The binder covers a surface of Tae4, a type VI secretion system amidase effector from Pseudomonadota, formed by short helical stretches, glycine-rich loops and the exposed parts of nearby strands. The starting design is a 74-residue minibinder with three helices. All structures and outcomes below come from a structural model and have not been verified by experiment.

Target sequence: MKPSFFTLKKKHYSSVQIDGDVLYSEVGYNYEALQQQNAGYVNTCATRMSLALIKSGVSFNGRLTIKSGDWKGKKIETGAKLLADQLSRADVFGRPVIWCDSEKFKTDTSNKRGVVFFWKITGYGGGHIDLIEPSTTGAICHSHCYFSCKEIWFWELN

Starting design: EREFSREELRRLYEELEDEVERRFRRGDYDFLYEEDNEDLYDLYMFATNGNFDELSDDQERQFNRLLNRYLRRR

Predicted structure:
Amino acid sequence: MKPSFFTLKKKHYSSVQIDGDVLYSEVGYNYEALQQQNAGYVNTCATRMSLALIKSGVSFNGRLTIKSGDWKGKKIETGAKLLADQLSRADVFGRPVIWCDSEKFKTDTSNKRGVVFFWKITGYGGGHIDLIEPSTTGAICHSHCYFSCKEIWFWELN
Amino acid sequence: EREFSREELRRLYEELEDEVERRFRRGDYDFLYEEDNEDLYDLYMFATNGNFDELSDDQERQFNRLLNRYLRRR
């Protein structure tokens, strides 16, 4: 069941506001130690979204077990592409609408808000999952929008 | 334990990505979360979460280590 955009945004830690070491400390991990095991942990966007989704009562699969706090025992999906795949399940959010053209995406979603996933980002090659909503200057992401990418996946939230 | 070149790593990742995507299209979303697939998960998470096109020497060593662990299990 999809939470409202507002509910999810209130629980989502923007990378502009909350650093990765503070984020991981809340769930019982050392960010630097995780990166030494697997450099994929450098990208924190999926952990931020996973935690917001968990706090909003959304169930999905992941591999990183929360070690402390009210959410102890719940599993975070730390992979951005993996989390997008989890959301695509019919029993989670369902299939996203997918664009291969960022200008068409911006036009088609100009009055919509929700979860966005940027896939195969130019110069980076990986993915980024975030919240996106309209603003007076166009679409804005809670952390960062990567419109130069191969695919943009979108799940609209109320 | 084999040391894979950057070109070999890219090719092997592309084959892995194709297999993972094929399973997801069939609705098999949970195979990466099975106990037997922990090494596959770690490898896929590394590759899809990072800048695979601009690996540092340290990251390349990590990828090699993860890949060898996965292949040893197969």

Substituted residues always belong to the binder, and the partners they contact belong to the target.

## Trial 1: positions 21, 33 and 49

This trial combines Glu21→Asp, Tyr33→Arg and Asn49→Gln. Glu21, in the first helix, forms a salt bridge with target Lys81. Tyr33, in the following loop, lies against Asn61, Gly62 and Arg63 and hydrogen-bonds to Glu77. Asn49, in the second helix, hydrogen-bonds to the backbone of Gly40, Thr78 and Ala80.

After these substitutions, the binder is predicted to hold the target far more loosely than the starting design does. No reliable binding arrangement emerges, and the cause cannot be assigned to one position.

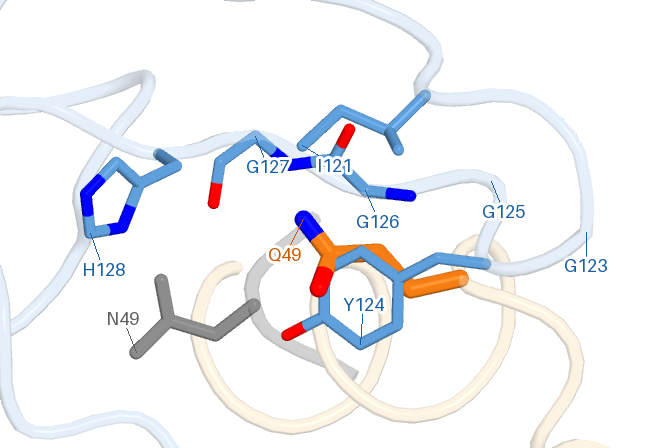
Asn49→Gln overlaid on the earlier pose near target Tyr124 and Gly125 to Gly127, with the old side chain gray, the new one orange and target residues blue. Here and below, any dashes link polar atoms that lie close in one sampled model; the text follows the consensus of the predictions, so the two can differ.

## Trial 2: positions 33 and 49

Tyr33→Thr removes the ring beside target Arg63, while Asn49→Gln again lengthens the amide that reaches the target's backbone.

The pair is predicted to be very harmful to binding. The binder again has no dependable placement. Threonine may be too short to replace the ring, or glutamine may fit poorly; neither is tested alone.

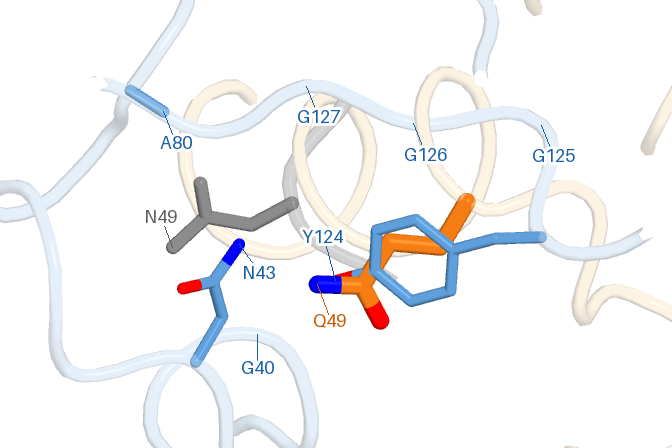
Asn49→Gln overlaid on the earlier pose, with target Gly40, Asn43, Ala80 and Tyr124.

## Trial 3: positions 24 and 49

Phe24→Ile replaces a first-helix ring resting on target Asp85. Asn49→Glu puts an acid in place of the amide bonded to Gly40, Thr78 and Ala80.

When both are introduced, predicted binding improves, and they are carried forward. Ile24 still contacts Asp85. Glu49 hydrogen-bonds to Asn43, Tyr124 and the Ala80 backbone, which suggests that a long carboxylate suits this polar pocket. Binder Asp42 gains a salt bridge with target Arg63, while binder Glu21 loses its bridge with Lys81. The two substitutions share the credit.

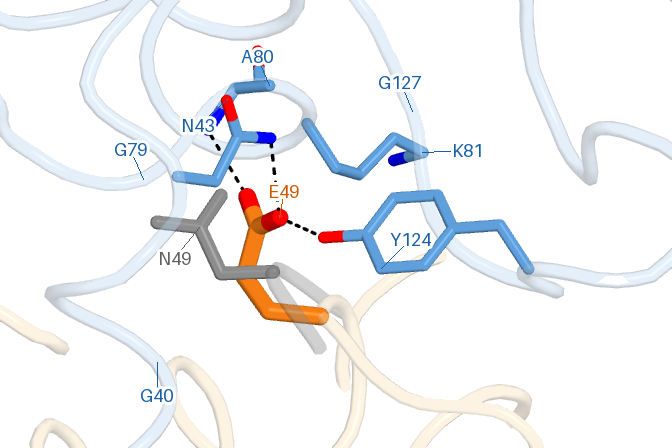
Asn49→Glu with target Gly40, Asn43, Ala80 and Tyr124.

## Trial 4: positions 29 and 49

Tyr29→Phe alters a loop residue that lies against target Arg89 and bonds through its backbone to Gln86. Glu49→Leu removes the carboxylate that meets Asn43, Ala80 and Tyr124.

With these changes, the binder is expected to hold on about as tightly as the best design so far, and they are not kept. Phe29 contacts Asp85 and Arg89, and Leu49 rests on Ala39 and Gly40. Glu49's hydrogen bonds therefore appear dispensable here, perhaps offset by nonpolar contact and by new backbone bonds from the binder's loop to target Arg63.

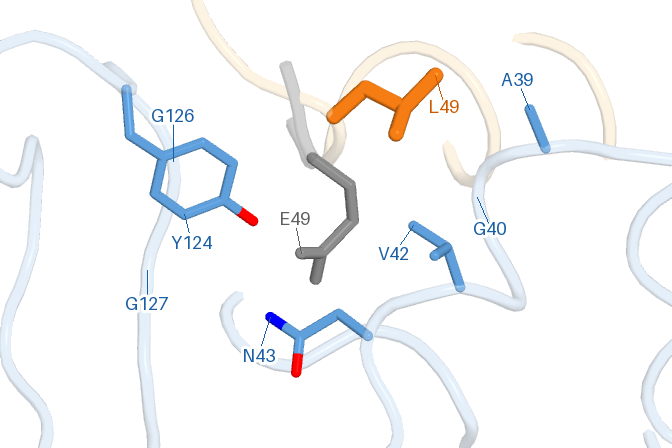
Glu49→Leu with target Ala39, Gly40, Asn43 and Tyr124.

## Trial 5: positions 41, 45 and 66

The substitutions are Tyr41→His, Met45→Phe and Leu66→Phe. In the second helix, binder Tyr41 contacts target Arg63 and Leu82 and hydrogen-bonds to Glu77, and Met45 touches Gly40 and the target's own Tyr41. Leu66, in the third helix, grazes Asn38.

For predicted binding, the set is inconsequential, and it is not retained. His41 preserves the Glu77 bond, Phe45 extends to Asn38, Thr78 and Gly79, and Phe66 rests on Asn38. The added contact brings no net gain, possibly because binder Asp42 loses its salt bridge.

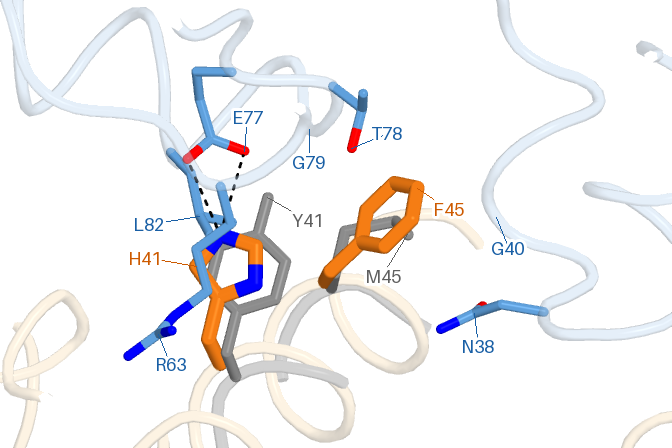
Met45→Phe and Tyr41→His with target Gly40, Arg63, Glu77, Thr78 and Leu82.

## Trial 6: positions 38 and 45

Glu38→Gln neutralizes a second-helix residue at the fringe of target Arg63. Met45→Glu charges the side chain lying on target Gly40 and Tyr41.

When the pair enters the best design so far, modelled binding declines. Gln38 hydrogen-bonds to Arg63, and Glu45 bonds to Asn38 and forms a salt bridge with Arg63. These polar links probably fail to repay the lost nonpolar cover over Gly40 and Tyr41.

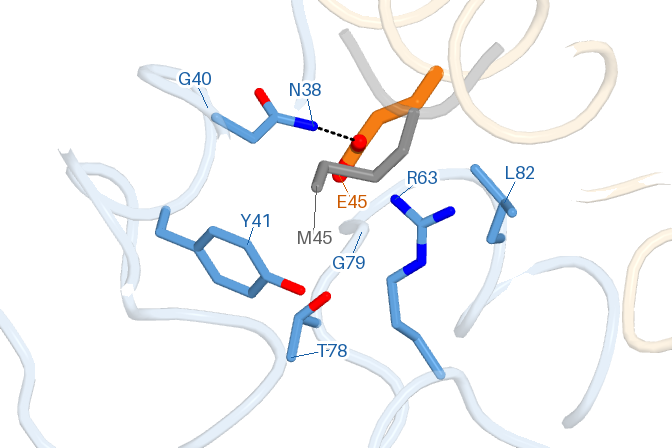
Met45→Glu with target Asn38, Gly40, Tyr41 and Arg63.

## Trial 7: positions 33 and 48

Tyr33→Phe removes the hydroxyl from the residue bonded to target Glu77. Thr48→Glu replaces a compact second-helix side chain lying against Lys81 and Trp119.

The binder is now predicted to hold on much more loosely than the best design so far. Phe33 keeps most ring contacts but loses the hydrogen bond. Glu48 bonds to the Ala80 and Lys81 backbone, while binder Glu49 loses its Ala80 bond. Competition between adjacent acids, the missing hydroxyl, or both could be responsible.

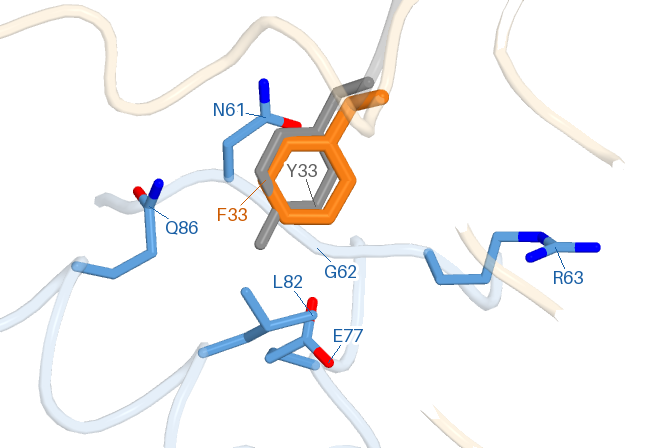
Tyr33→Phe with target Asn61, Gly62, Arg63 and Glu77.

## Trial 8: positions 21 and 48

Glu21→Lys reverses the charge of a residue that now has no lasting target contact. Thr48→Gly deletes the side chain against target Lys81 and Trp119.

The computed effect on binding is strongly harmful. Lys21 finds no partner, and Gly48 only brushes Gly126 and Gly127. Glycine likely leaves a gap and weakens the helix, and lysine may be unwelcome near this basic part of the target.

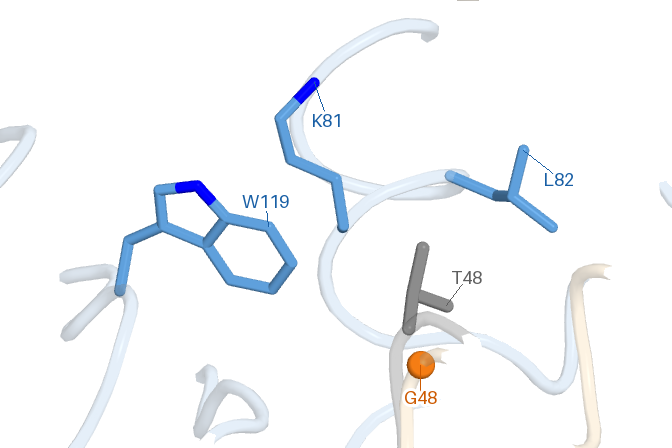
Thr48→Gly with target Lys81, Leu82 and Trp119.

## Trial 9: positions 41, 45 and 47

Tyr41→His and Met45→Phe return, now with Ala47→Ile. Binder Tyr41 meets target Arg63, Glu77 and Leu82, Met45 lies on target Gly40 and Tyr41, and Ala47 makes no sustained contact.

When these are introduced, predicted binding improves, and all three are carried forward. His41 keeps the Glu77 bond, Phe45 spreads onto Asn38, Thr78 and Gly79, and binder Leu32 and Glu34 gain backbone bonds to Arg63. Ile47 stays clear of the target. Since the same pair was neutral with Leu66→Phe, either Ile47 helps indirectly, perhaps by firming the binder's fold, or Phe66 masked a benefit.

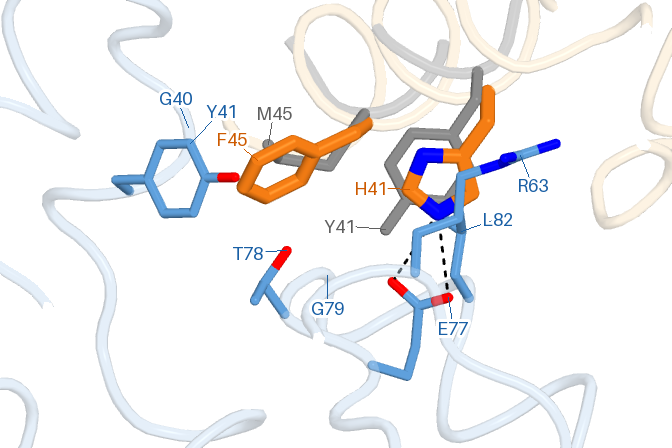
Met45→Phe and Tyr41→His with target Gly40, Tyr41, Glu77, Thr78 and Gly79.

## Trial 10: positions 42, 44 and 49

Asp42→Trp, Tyr44→Phe and Glu49→Asp all fall in the second helix. Asp42 bonds through its backbone to target Asn38, Tyr44 hydrogen-bonds to Lys81 and contacts Leu82, and Glu49 reaches Asn43, Ala80 and Tyr124.

After these substitutions, the expected hold is far looser than that of the best design so far, with no credible docked arrangement. Added bulk, a lost hydroxyl or a shortened acid could each disturb this central helix.

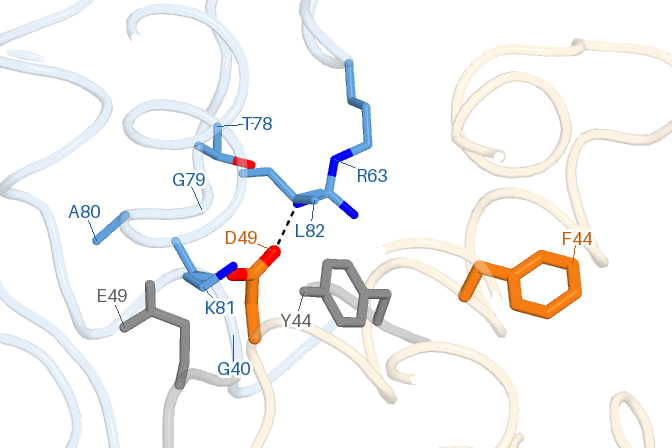
Glu49→Asp and Tyr44→Phe with target Gly40, Ala80, Lys81 and Leu82.

## Trial 11: positions 46, 50 and 51

This trial makes Phe46→Tyr, Gly50→Glu and Asn51→Arg. Phe46 rests on target Asn38. In the loop after the second helix, Gly50 skims Tyr124 to Gly126, and Asn51 hydrogen-bonds to the Gly123 and Tyr124 backbone.

The combination is predicted to be severely harmful to binding, and the binder's position becomes uncertain. The two loops approach backbone to backbone, so larger side chains plausibly crowd them apart.

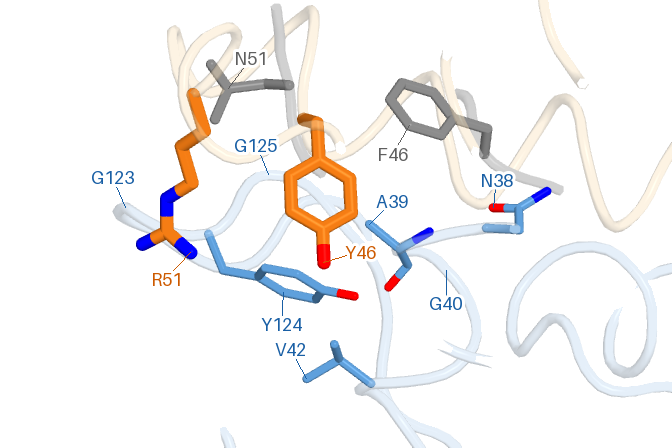
Asn51→Arg and Phe46→Tyr overlaid on the earlier pose, with target Asn38, Gly123 and Tyr124.

## Trial 12: positions 34, 35 and 38

Glu34→Met, Glu35→Met and Glu38→Asp surround target Arg63. Loop residue Glu34 bonds to it through the backbone, Glu35 is marginally in contact, and Glu38 lies against it.

With these in place, modelled binding holds steady, and they are not adopted. Met34 retains the backbone bond, Met35 has no stable contact, and Asp38 still meets Arg63. The loop's two charges seem to contribute little.

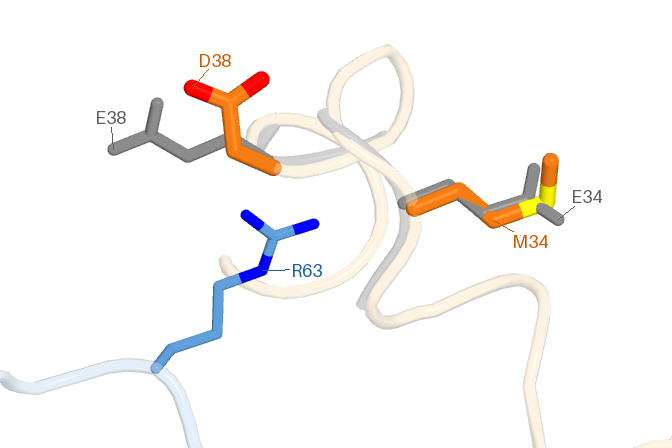
Glu38→Asp and Glu34→Met with target Arg63.

## Trial 13: positions 21, 44 and 54

The substitutions are Glu21→Gln, Tyr44→Asn and Glu54→Gln. Glu21 lightly touches target Lys81 and Trp119, Tyr44 engages Lys81 and Leu82, and loop residue Glu54 grazes Gly123.

Afterward, the binder is predicted to grip far more loosely than the best design so far. It shifts on the target, and none of the new residues keeps a steady contact. Loss of the Tyr44 ring is the likeliest cause, as it had the firmest contacts.

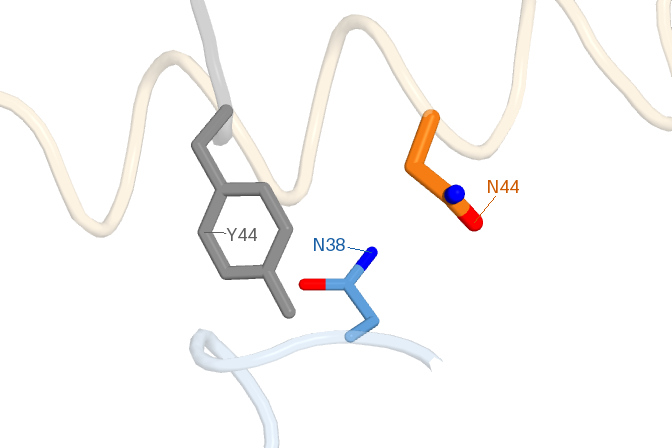
Tyr44→Asn with target Asn38, the old binder overlaid on the new pose.

## Trial 14: positions 17 and 21

Glu17→Lys changes the first-helix residue that forms a salt bridge with target Lys120. Glu21→Asp shortens the acid at the edge of Lys81 and Trp119.

For binding, the pair is computed to be very harmful. Lys17 sits close to Lys120, Asp21 makes no lasting contact, and the binder's backbone bonds to Arg63 disappear. Turning attraction into repulsion probably explains much of the loss.

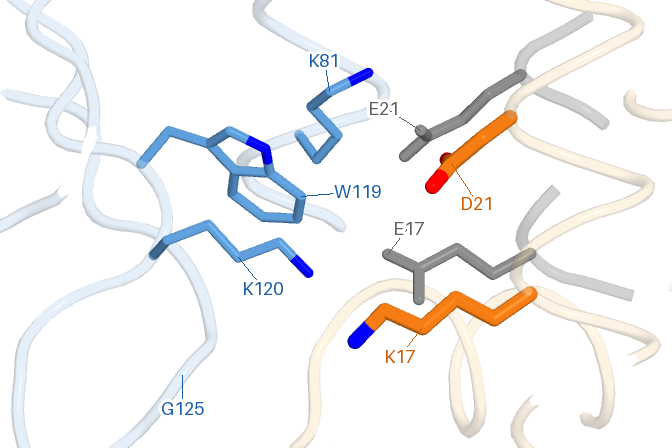
Glu17→Lys and Glu21→Asp with target Lys81, Trp119 and Lys120.

## Trial 15: positions 29 and 50

Tyr29→Asp replaces the ring lying on target Asp85 and Arg89. Gly50→Tyr adds a large side chain where the binder skims Tyr124 to Gly126.

When both are introduced, predicted binding declines steeply, and no trustworthy complex results. Asp29 may be repelled by Asp85, and Tyr50 may lack room, consistent with the earlier variant carrying Glu50.

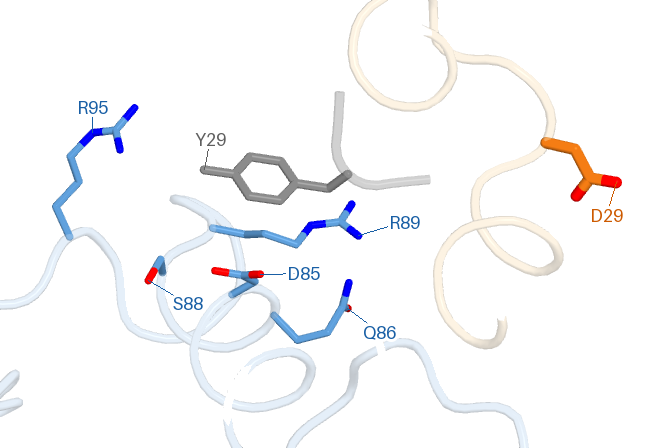
Tyr29→Asp overlaid on the earlier pose, with target Asp85, Gln86 and Arg89.

## Trial 16: positions 34, 38 and 54

Glu34→Leu, Glu38→Phe and Glu54→Ser remove three acids. Glu34 bonds through its backbone to target Arg63, Glu38 lies against Arg63, and Glu54 grazes Gly123.

After these substitutions, the binder is expected to hold on about as tightly as the best design so far, and they are not kept. Leu34 loses its contact, Phe38 rests on Arg63, and Ser54 remains marginal. A restored salt bridge from binder Asp42 to Arg63 may compensate.

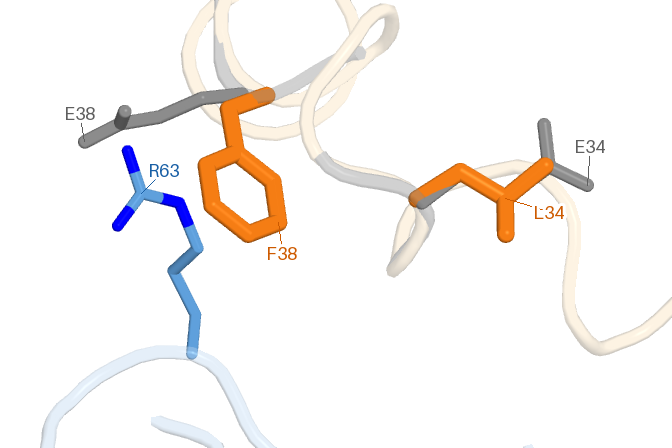
Glu38→Phe and Glu34→Leu with target Arg63.

## What the predictions favor

The best design overall comes from trial 9 and carries Phe24→Ile, Tyr41→His, Met45→Phe, Ala47→Ile and Asn49→Glu. It is predicted to bind far better than the start, with a confidently modelled interface.

Final design: EREFSREELRRLYEELEDEVERRIRRGDYDFLYEEDNEDLHDLYFFITEGNFDELSDDQERQFNRLLNRYLRRR

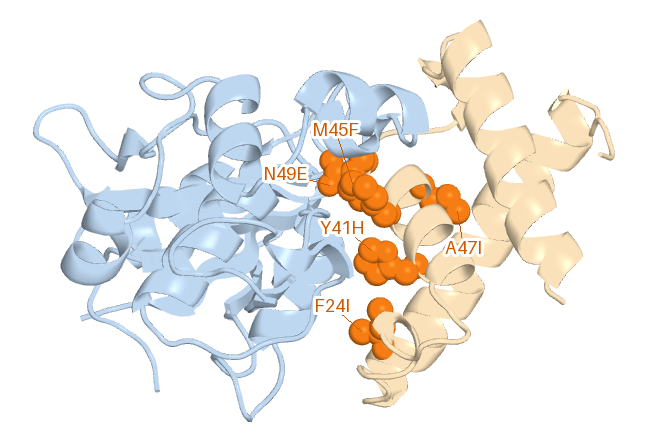
The final complex, with the target pale blue, the binder pale orange and side chains that differ from the start as orange spheres.

Because substitutions are tested in groups, the preferences at single positions are inferences. The binder's second helix carries the center of the interface. The predictions favor histidine or tyrosine at 41 to bond with target Glu77, tyrosine at 44 against Lys81 and Leu82, and a large nonpolar residue at 45 over Gly40. They also favor compact threonine at 48 beside Trp119 and glutamate at 49, although leucine is tolerated there.

Around this center, the favored binder residues are an acid at 17 facing target Lys120, an aromatic ring at 29 on Arg89, tyrosine at 33 reaching Glu77, and Gly50 and Asn51 against the Tyr124 loop. Binder positions 34, 35, 38 and 54 accept varied side chains.

The changes to avoid are positive charge at 17, acids at 29, 45 or 48, glycine at 48, bulk at 50 or 51, and replacement of Tyr33 or Tyr44. Binder Glu21 is also best left alone: despite its sparse contacts, every variant that alters it is predicted to bind far worse.